Design review: a minibinder for ribosomal RNA small subunit methyltransferase E

The target is ribosomal RNA small subunit methyltransferase E.

Target sequence: MANQYFVFKKLPELGEEFIIENQAAAHHIFTVMRAKSGDQIRLVFTDGEIGLSEVISPSDQSVKLIKLLTESSELPVQITVAVGFPKGDKLDFIVEKSTELGATAIWSAPFKASVSKWDKKKLTKKQEKLEKVALGAAEQSRRQMIPELQLFEQFTDLLDKFSDFDQVLIAYEESAKMGEKTMFKQALTEMSLNQKVLIIFGPEGGISPDEITKFSDLGAKMIGLGPRILRAETAPLYALSSISAYFELL

Starting binder sequence: MEEELRRSFNYFLEEGVADASPEARADFEEQFQQHLKDLRKDAEEEGLTDYELYMSVFLFSVRLRNGHR

Structure prediction before any mutation:
């Protein structure tokens, strides 16, 4: 089994048999993947602990915890990426790939240049669809958490969240154009274990001067993402990849 | 089907938010009833699979747990 599955169960004792009562996980393991007795599966327990478990009875949905896995698939900093509402199905792609790259949360809000605008009912339905995308990506990439999804009704709802973060960064094309290469690096060197960082990306049409002013007034820092123009769906992935490389590879 | 969704949510109440007060549990139950109502409507309109229904209840429970912690 390549996937990792989430359950609402406190970490059991080594060798303990238990029933998988989460029907989403059970269905995928026993009906879709058709796991058999003796097959090994990776389970994520309530507090993010990973256990290698052995299938005892597919019909009873019973398994036994055989080994604790101490590896971590989580970034040492908590990264929230917030994007302006993009066109079409780009948000699905951003959610899937940002989950794979280690995002803690993935948010979206209407910016002045956003083409898409949705009422509350449509936002709720869209958020539910995106949560399923995030769950699948988290399982496939062996995450120890499912990223939080939030689709804001208004731009100001995003601004109201700024005080929850240790750093707020704005990916702004004008900073990259001026040859600024040090602000993102400086932000990375200032990140410490378990800090909460919000990184904001505009929609296809960019971030308006008024929006930049509001961000700056709340203490956000402008960063550039290198010398090339990145598409709206690429920029958050580049930022997450850079953070991952900085903390996990370099 | 609805029996399995109810069982999944009951398990969440017992294991995912075991420390919730009686008032919080009553609120979670009220929200679950509304969620089921919306889910029935979506299933009729879109033809949702059993797996999609199970995922919906699981992710609803994750949202409740995140807001509780």
């Amino acid at each position: 089994m390549a996937n990792q599955y989430f359950v609402f169960k406190k970490l059991p004792e080594l060798g303990e048999e238990f029933i998988i009562e989460n029907q989403a996980a059970a269905h995928h393991i026993f009906t879709v993947m058709r796991a058999k007795s003796g097959d090994q599966i990776r389970l994520v327990f309530t507090d993010g602990e990973i256990g290698l478990s052995e299938v005892i009875s597919p019909s009873d949905q019973s398994v036994k915890l055989i080994k604790l896995l101490t590896e971590s698939s989580e970034l040492p900093v908590q990264i929230t990426v917030a994007v302006g509402f993009p066109k079409g199905d780009k948000l699905d792609f951003i959610v899937e790939k940002s989950t794979e790259l280690g995002a803690t949360a993935i948010w979206s809000a209407p910016f002045k240049a956003s083409v898409s605008k949705w009422d509350k009912k449509k936002l709720t339905k869209k958020q539910e669809k995106l949560e399923k995308v995030a769950l699948g990506a988290a399982e496939q990439s062996r995450r120890q958490m499912i990223p939080e999804l939030q689709l804001f009704e208004q731009f100001t709802d995003l601004l109201d969240k700024f005080s929850d973060f240790d750093q707020v960064l704005i990916a702004y094309e004008e900073s990259a154009k001026m040859g600024e290469k040090t602000m993102f690096k400086q932000a990375l060197t200032e990140m410490s274990l378990n800090q909460k960082v919000l990184i904001i990306f505009g929609p296809e049409g960019g971030i308006s001067p008024d929006e930049i002013t509001k961000f700056s007034d709340l203490g956000a820092k402008m960063i550039g993402l290198g010398p090339r123009i990145l598409r709206a769906e690429t920029a958050p992935l580049y930022a997450l990849s850079s953070i991952s490389a900085y903390f996990e590879l370099l | 089907m609805e029996e399995e969704l109810r069982r999944s949510f009951n398990y969440f109440l017992e294991e995912g938010v075991a420390d919730a007060s009686p008032e919080a549990r009553a609120d979670f139950e009220e929200q679950f009833q509304q969620h089921l109502k919306d889910l029935r409507k979506d299933a009729e309109e879109e033809g949702l699979t059993d797996y999609e229904l199970y995922m919906s209840v699981f992710l609803f429970s994750v949202r409740l747990r995140n807001g509780h912690r």

All structures and effects described here are computed predictions, and none has been confirmed by experiment.

1. The first candidate carries E52M, at a glutamate in binder helix 3 that only grazes target K132. The E52M variant shows far poorer predicted binding, and the starting design remains the current lead. The variant cannot be placed reliably on the target. Losing a negative charge near the lysine may matter, but so faint a contact does not explain so large a drop.

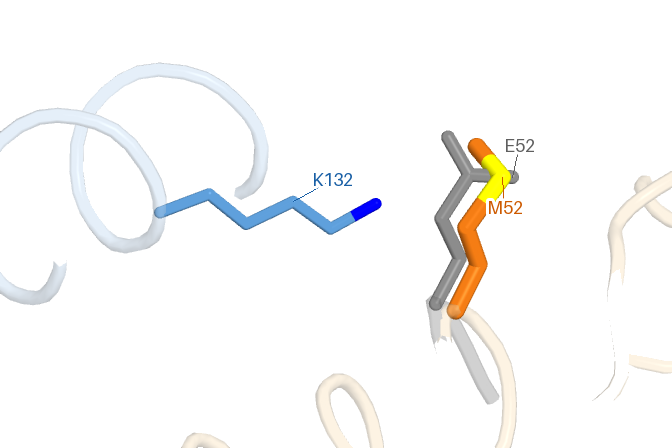
E52M beside target K132, with the old side chain in gray, the new one in orange and the target residue in blue. Only one of the repeated predictions is pictured each time, with dashes for its possible hydrogen bonds; some don't hold up in repeat predictions, and the text doesn't count them.

2. D42N/L59F changes a helix 2 aspartate that forms a salt bridge with target K125 and lies near target E128, and a helix 3 leucine resting against target E131, K132 and L135. With D42N/L59F, predicted binding weakens sharply, and the pair is dropped. N42 makes no lasting contact, while F59 keeps the leucine's neighbours. Helix 1 contacts also shift, and binder R7 loses its salt bridge to target E21. The missing charge or the bulkier ring could be responsible.

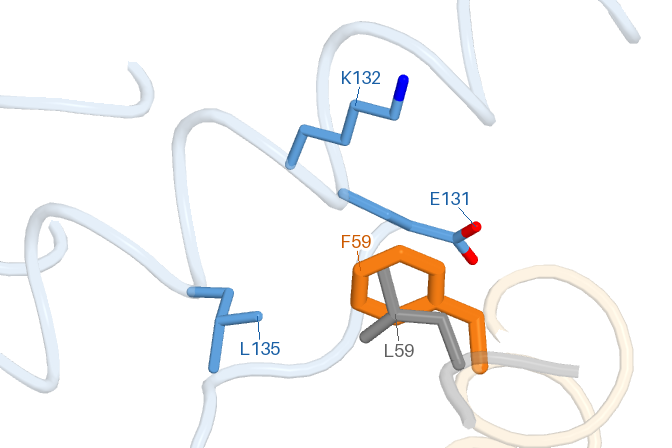
L59F with target E131, K132 and L135.

3. F12V shrinks a helix 1 phenylalanine that lies against target F8. Model output for F12V: severely impaired binding to the target, so F12 stays. No dependable binding arrangement emerges. Valine is probably too short to replace the contact between the two aromatic rings.

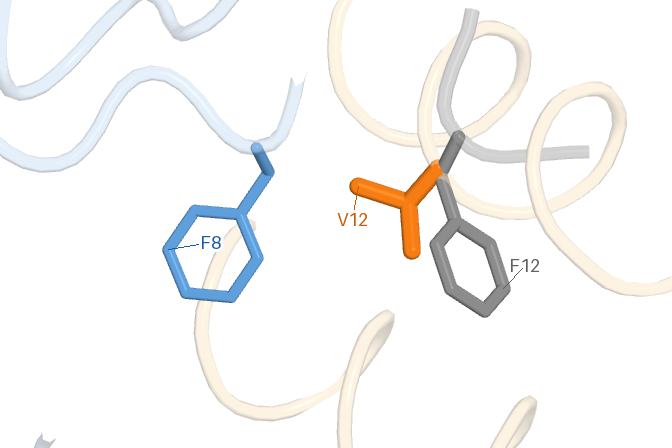
F12V with target F8.

4. L59Q puts a polar amide in place of the leucine that meets target E131, K132 and L135. The L59Q variant shows much poorer predicted binding and is set aside. Its position on the target is uncertain. Leucine likely suits this patch because it covers target L135 and the hydrocarbon stems of the two charged residues without burying a polar group.

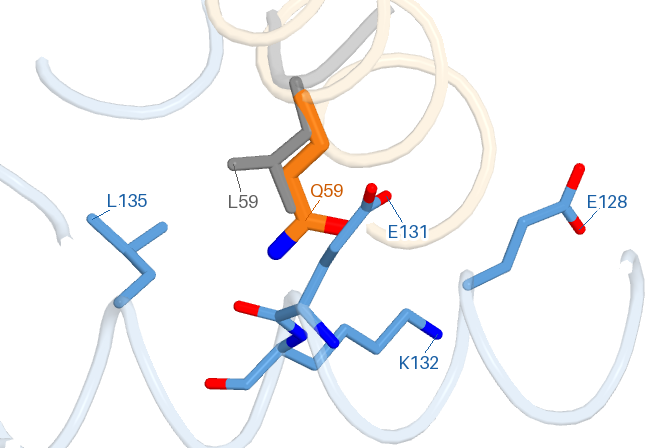
L59Q with target E128, E131, K132 and L135.

5. F58Y adds a hydroxyl to the helix 3 ring that nestles among target F6, F8, N22, L135 and I146. With F58Y, modelled binding falls steeply, and F58 is retained. No well-defined complex is predicted. This largely hydrophobic pocket may have neither room nor a hydrogen-bond partner for the hydroxyl.

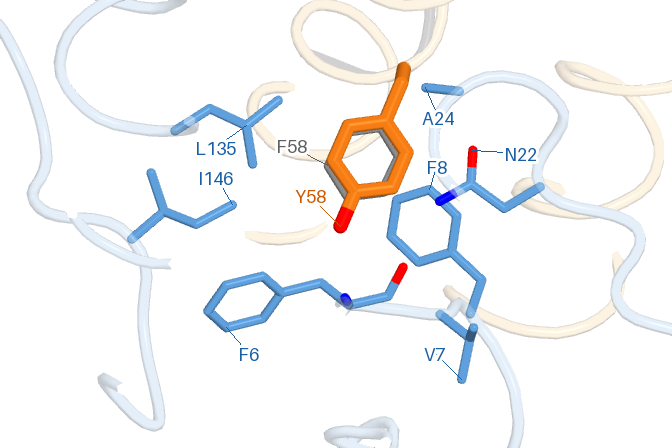
F58Y laid onto the earlier design's pose, among target F6, V7, F8, N22, A24, L135 and I146.

6. M55E/G67R alters two helix 3 positions: a methionine touching target K132 and L135, and a glycine with no consistent partner. Model output for M55E/G67R: improved binding to the target, making this candidate the current lead. E55 keeps both of the methionine's contacts, and R67 brushes target Q127 and Q150. Binder E15 gains hydrogen bonds to target K10 and T46, while binder Y51 loses contact with target H28. A glutamate plausibly complements the target lysine, and replacing glycine may steady the helix, but neither mutation is tested alone.

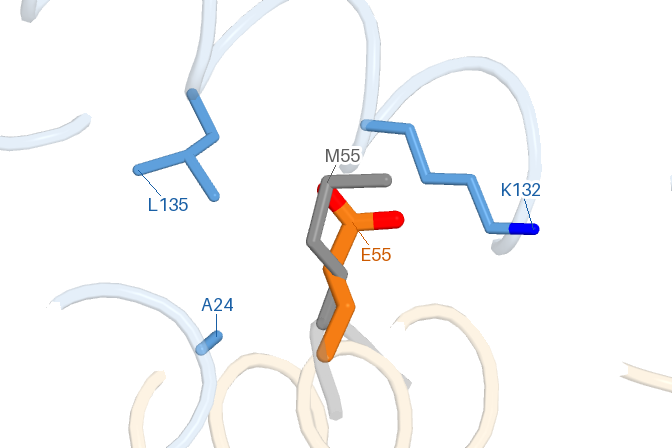
M55E with target A24, K132 and L135.

7. V62L lengthens a helix 3 valine that sits against target F8 and I146. The V62L variant shows poorer predicted binding than the current lead and is not kept. L62 reaches the same two residues, but binder F58 loses target F6, and binder E15 loses its hydrogen bond to target T46. The larger side chain may nudge neighbouring parts of the interface apart.

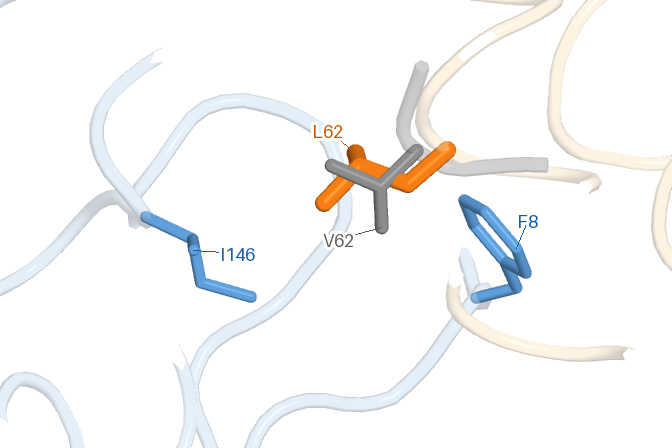
V62L with target F8 and I146.

8. F12D/E55W replaces the helix 1 ring beside target F8 and the helix 3 glutamate beside target K132 and L135. With F12D/E55W, computed binding weakens greatly, and both mutations are discarded. The binder has no reliable placement. Losing the ring could be enough, as F12V suggests, although the bulky tryptophan may add crowding.

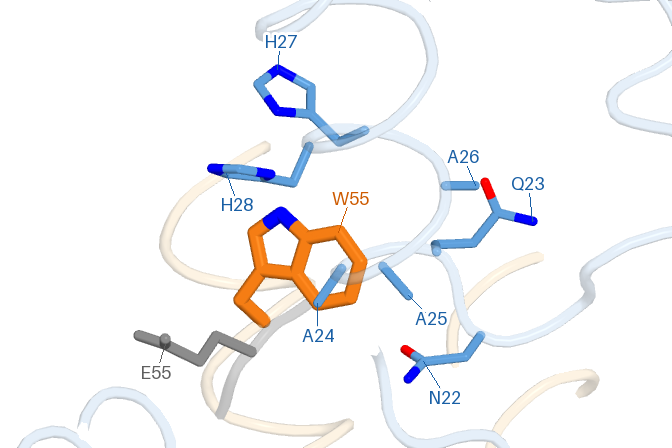
E55W laid onto the earlier design's pose, with target residues N22 through H28.

9. E15I/A18Q changes a helix 1 glutamate and a nearby loop alanine. E15 touches target F8 and K9, hydrogen-bonds to the backbone of target K10, and uses its own backbone to bond to target T46; A18 only skims target K10. Model output for E15I/A18Q: impaired binding to the target, leaving the current lead in place. Both new side chains make only glancing contacts, and binder R65 loses its salt bridge to target D47. The lost hydrogen bonds at position 15 are a plausible cause, though A18Q may contribute.

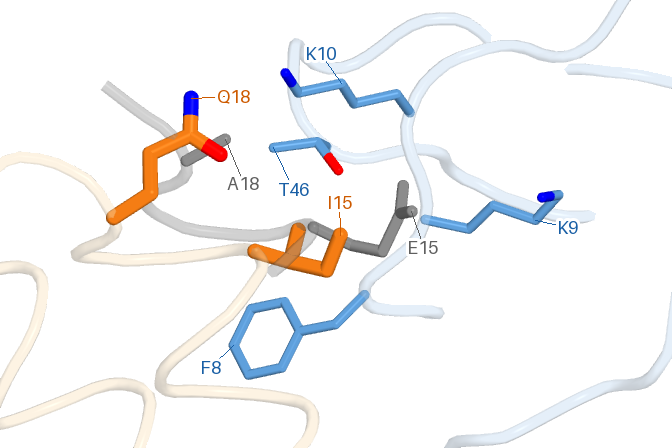
E15I/A18Q with target F8, K9, K10 and T46.

10. E15D/S61D shortens that glutamate beside target F8, K9, K10 and T46, and adds a charge where a helix 3 serine meets target F8. The E15D/S61D variant shows poorer predicted binding and is dropped. D15 touches target K9 and K10 and keeps the bond to T46, but no longer bonds to the K10 backbone. D61 remains against target F8. Shorter reach at 15 or a carboxylate against an aromatic ring could each account for the decline.

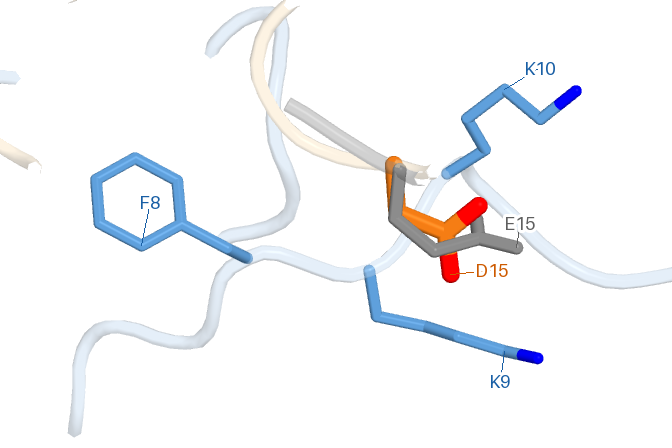
E15D with target F8, K9 and K10.

11. Y51D/R67K exchanges two helix 3 residues: a tyrosine lying on target A24 and H27, and the arginine at the fringe of target Q127 and Q150. With Y51D/R67K, predicted binding holds about steady, and the current lead is unchanged. D51 hydrogen-bonds to target H27, K67 has no stable partner, and binder S8 gains a hydrogen bond to the backbone of target Q23. The new polar contacts may offset the lost ring.

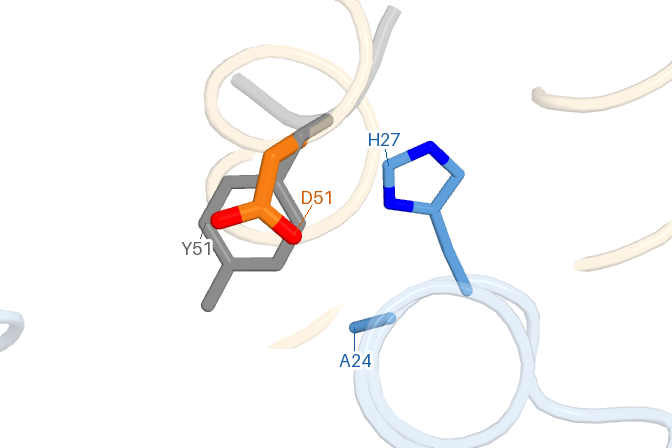
Y51D with target A24 and H27.

12. D42Y/R63H replaces two salt-bridging residues, the helix 2 aspartate paired with target K125 and the helix 3 arginine paired with target E131. Model output for D42Y/R63H: strongly impaired binding to the target, so neither mutation carries forward. The complex is too uncertain to assign contacts. Removing both charge pairs is a likely cause, with the share of each unknown.

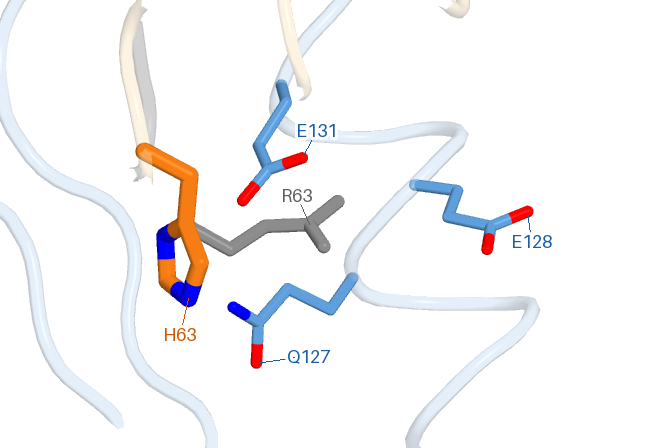
R63H with target Q127, E128 and E131.

13. R63K keeps the positive charge at the position paired with target E131. The R63K variant shows far poorer predicted binding, and R63 stays. K63 still forms the salt bridge, so the contacts do not explain the result. Arginine's longer reach and broad guanidinium group may matter beyond its charge.

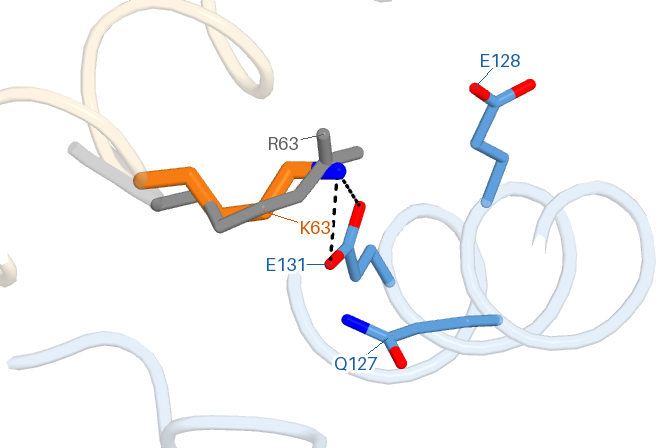
R63K with target Q127, E128 and E131.

14. R65Y replaces a helix 3 arginine that touches target T46, hydrogen-bonds to its backbone and forms a salt bridge with target D47. With R65Y, predicted binding improves, and this candidate becomes the current lead. Y65 lies against target F8 and hydrogen-bonds to the backbone of target D47. Binder N66 gains a bond to the backbone of target I146, while binder F58 trades target I146 for A24. Tyrosine probably fits because it adds aromatic contact while still reaching the target loop with a polar group.

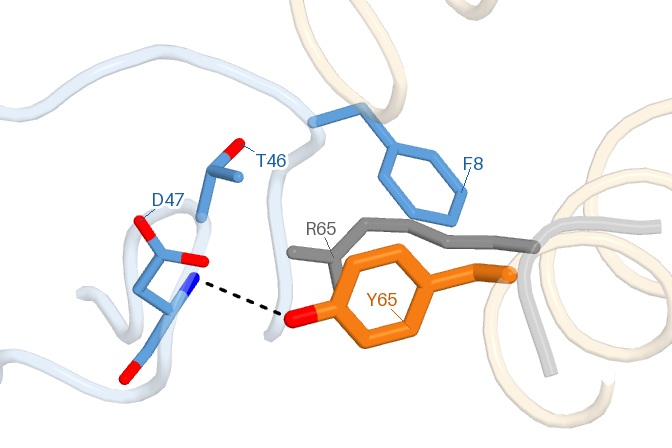
R65Y with target F8, T46 and D47.

15. N66W enlarges the helix 3 asparagine that bonds to the backbone of target I146 and touches target E148. Model output for N66W: impaired binding to the target, so N66 is retained. W66 keeps both interactions and also reaches target M145 and P147. However, binder E46 loses its salt bridge to target K125, and binder R69 loses target M145. Accommodating the indole may cost more elsewhere than it gains locally.

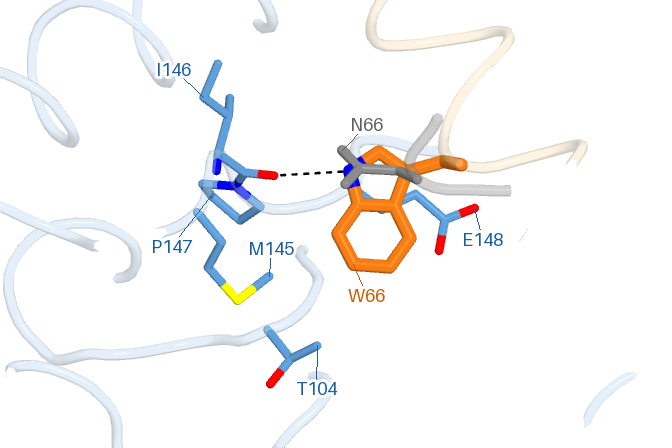
N66W with target T104, M145, I146, P147 and E148.

The best design overall is candidate 14, which carries M55E/R65Y/G67R. It is predicted to bind far better than the starting design, with a confidently modelled interface in which binder E55 and R67 form salt bridges with target K132 and E148, respectively.

Final binder sequence: MEEELRRSFNYFLEEGVADASPEARADFEEQFQQHLKDLRKDAEEEGLTDYELYESVFLFSVRLYNRHR

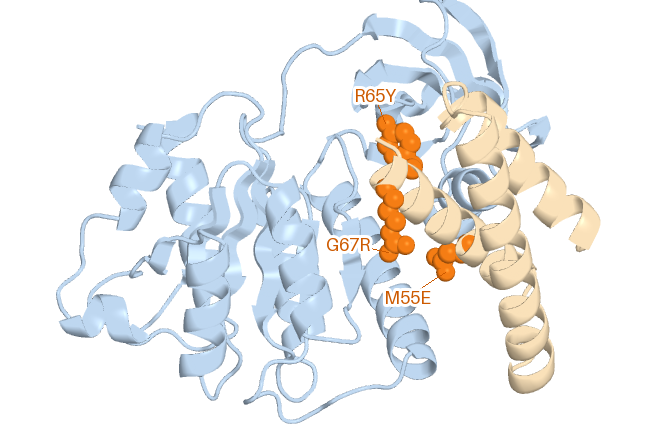
The whole final complex, with the target in pale blue, the binder in pale orange and the M55E/R65Y/G67R side chains as orange spheres.

The predictions favor a binder that surrounds target F8 with aromatic side chains at 12, 58 and 65: phenylalanine at the first two, and tyrosine at 65, where it can also bond to the target backbone. Valine at 62 and leucine at 59 extend this hydrophobic surface toward target I146 and L135.

Around that core, the favored design pairs binder D42 and E46 with target K125, and binder R63 with target E131. It keeps binder E15 and N66 for hydrogen bonds to the target backbone, and includes E55 and R67, whose predicted benefit is known only as a pair. Binder position 51 appears more tolerant, at least alongside R67K.

The predictions argue against shrinking binder F12, adding polar groups at 58 or 59, and adding bulk at 62 or 66. They also disfavor R63K and E52M, even though the contacts alone make both look harmless.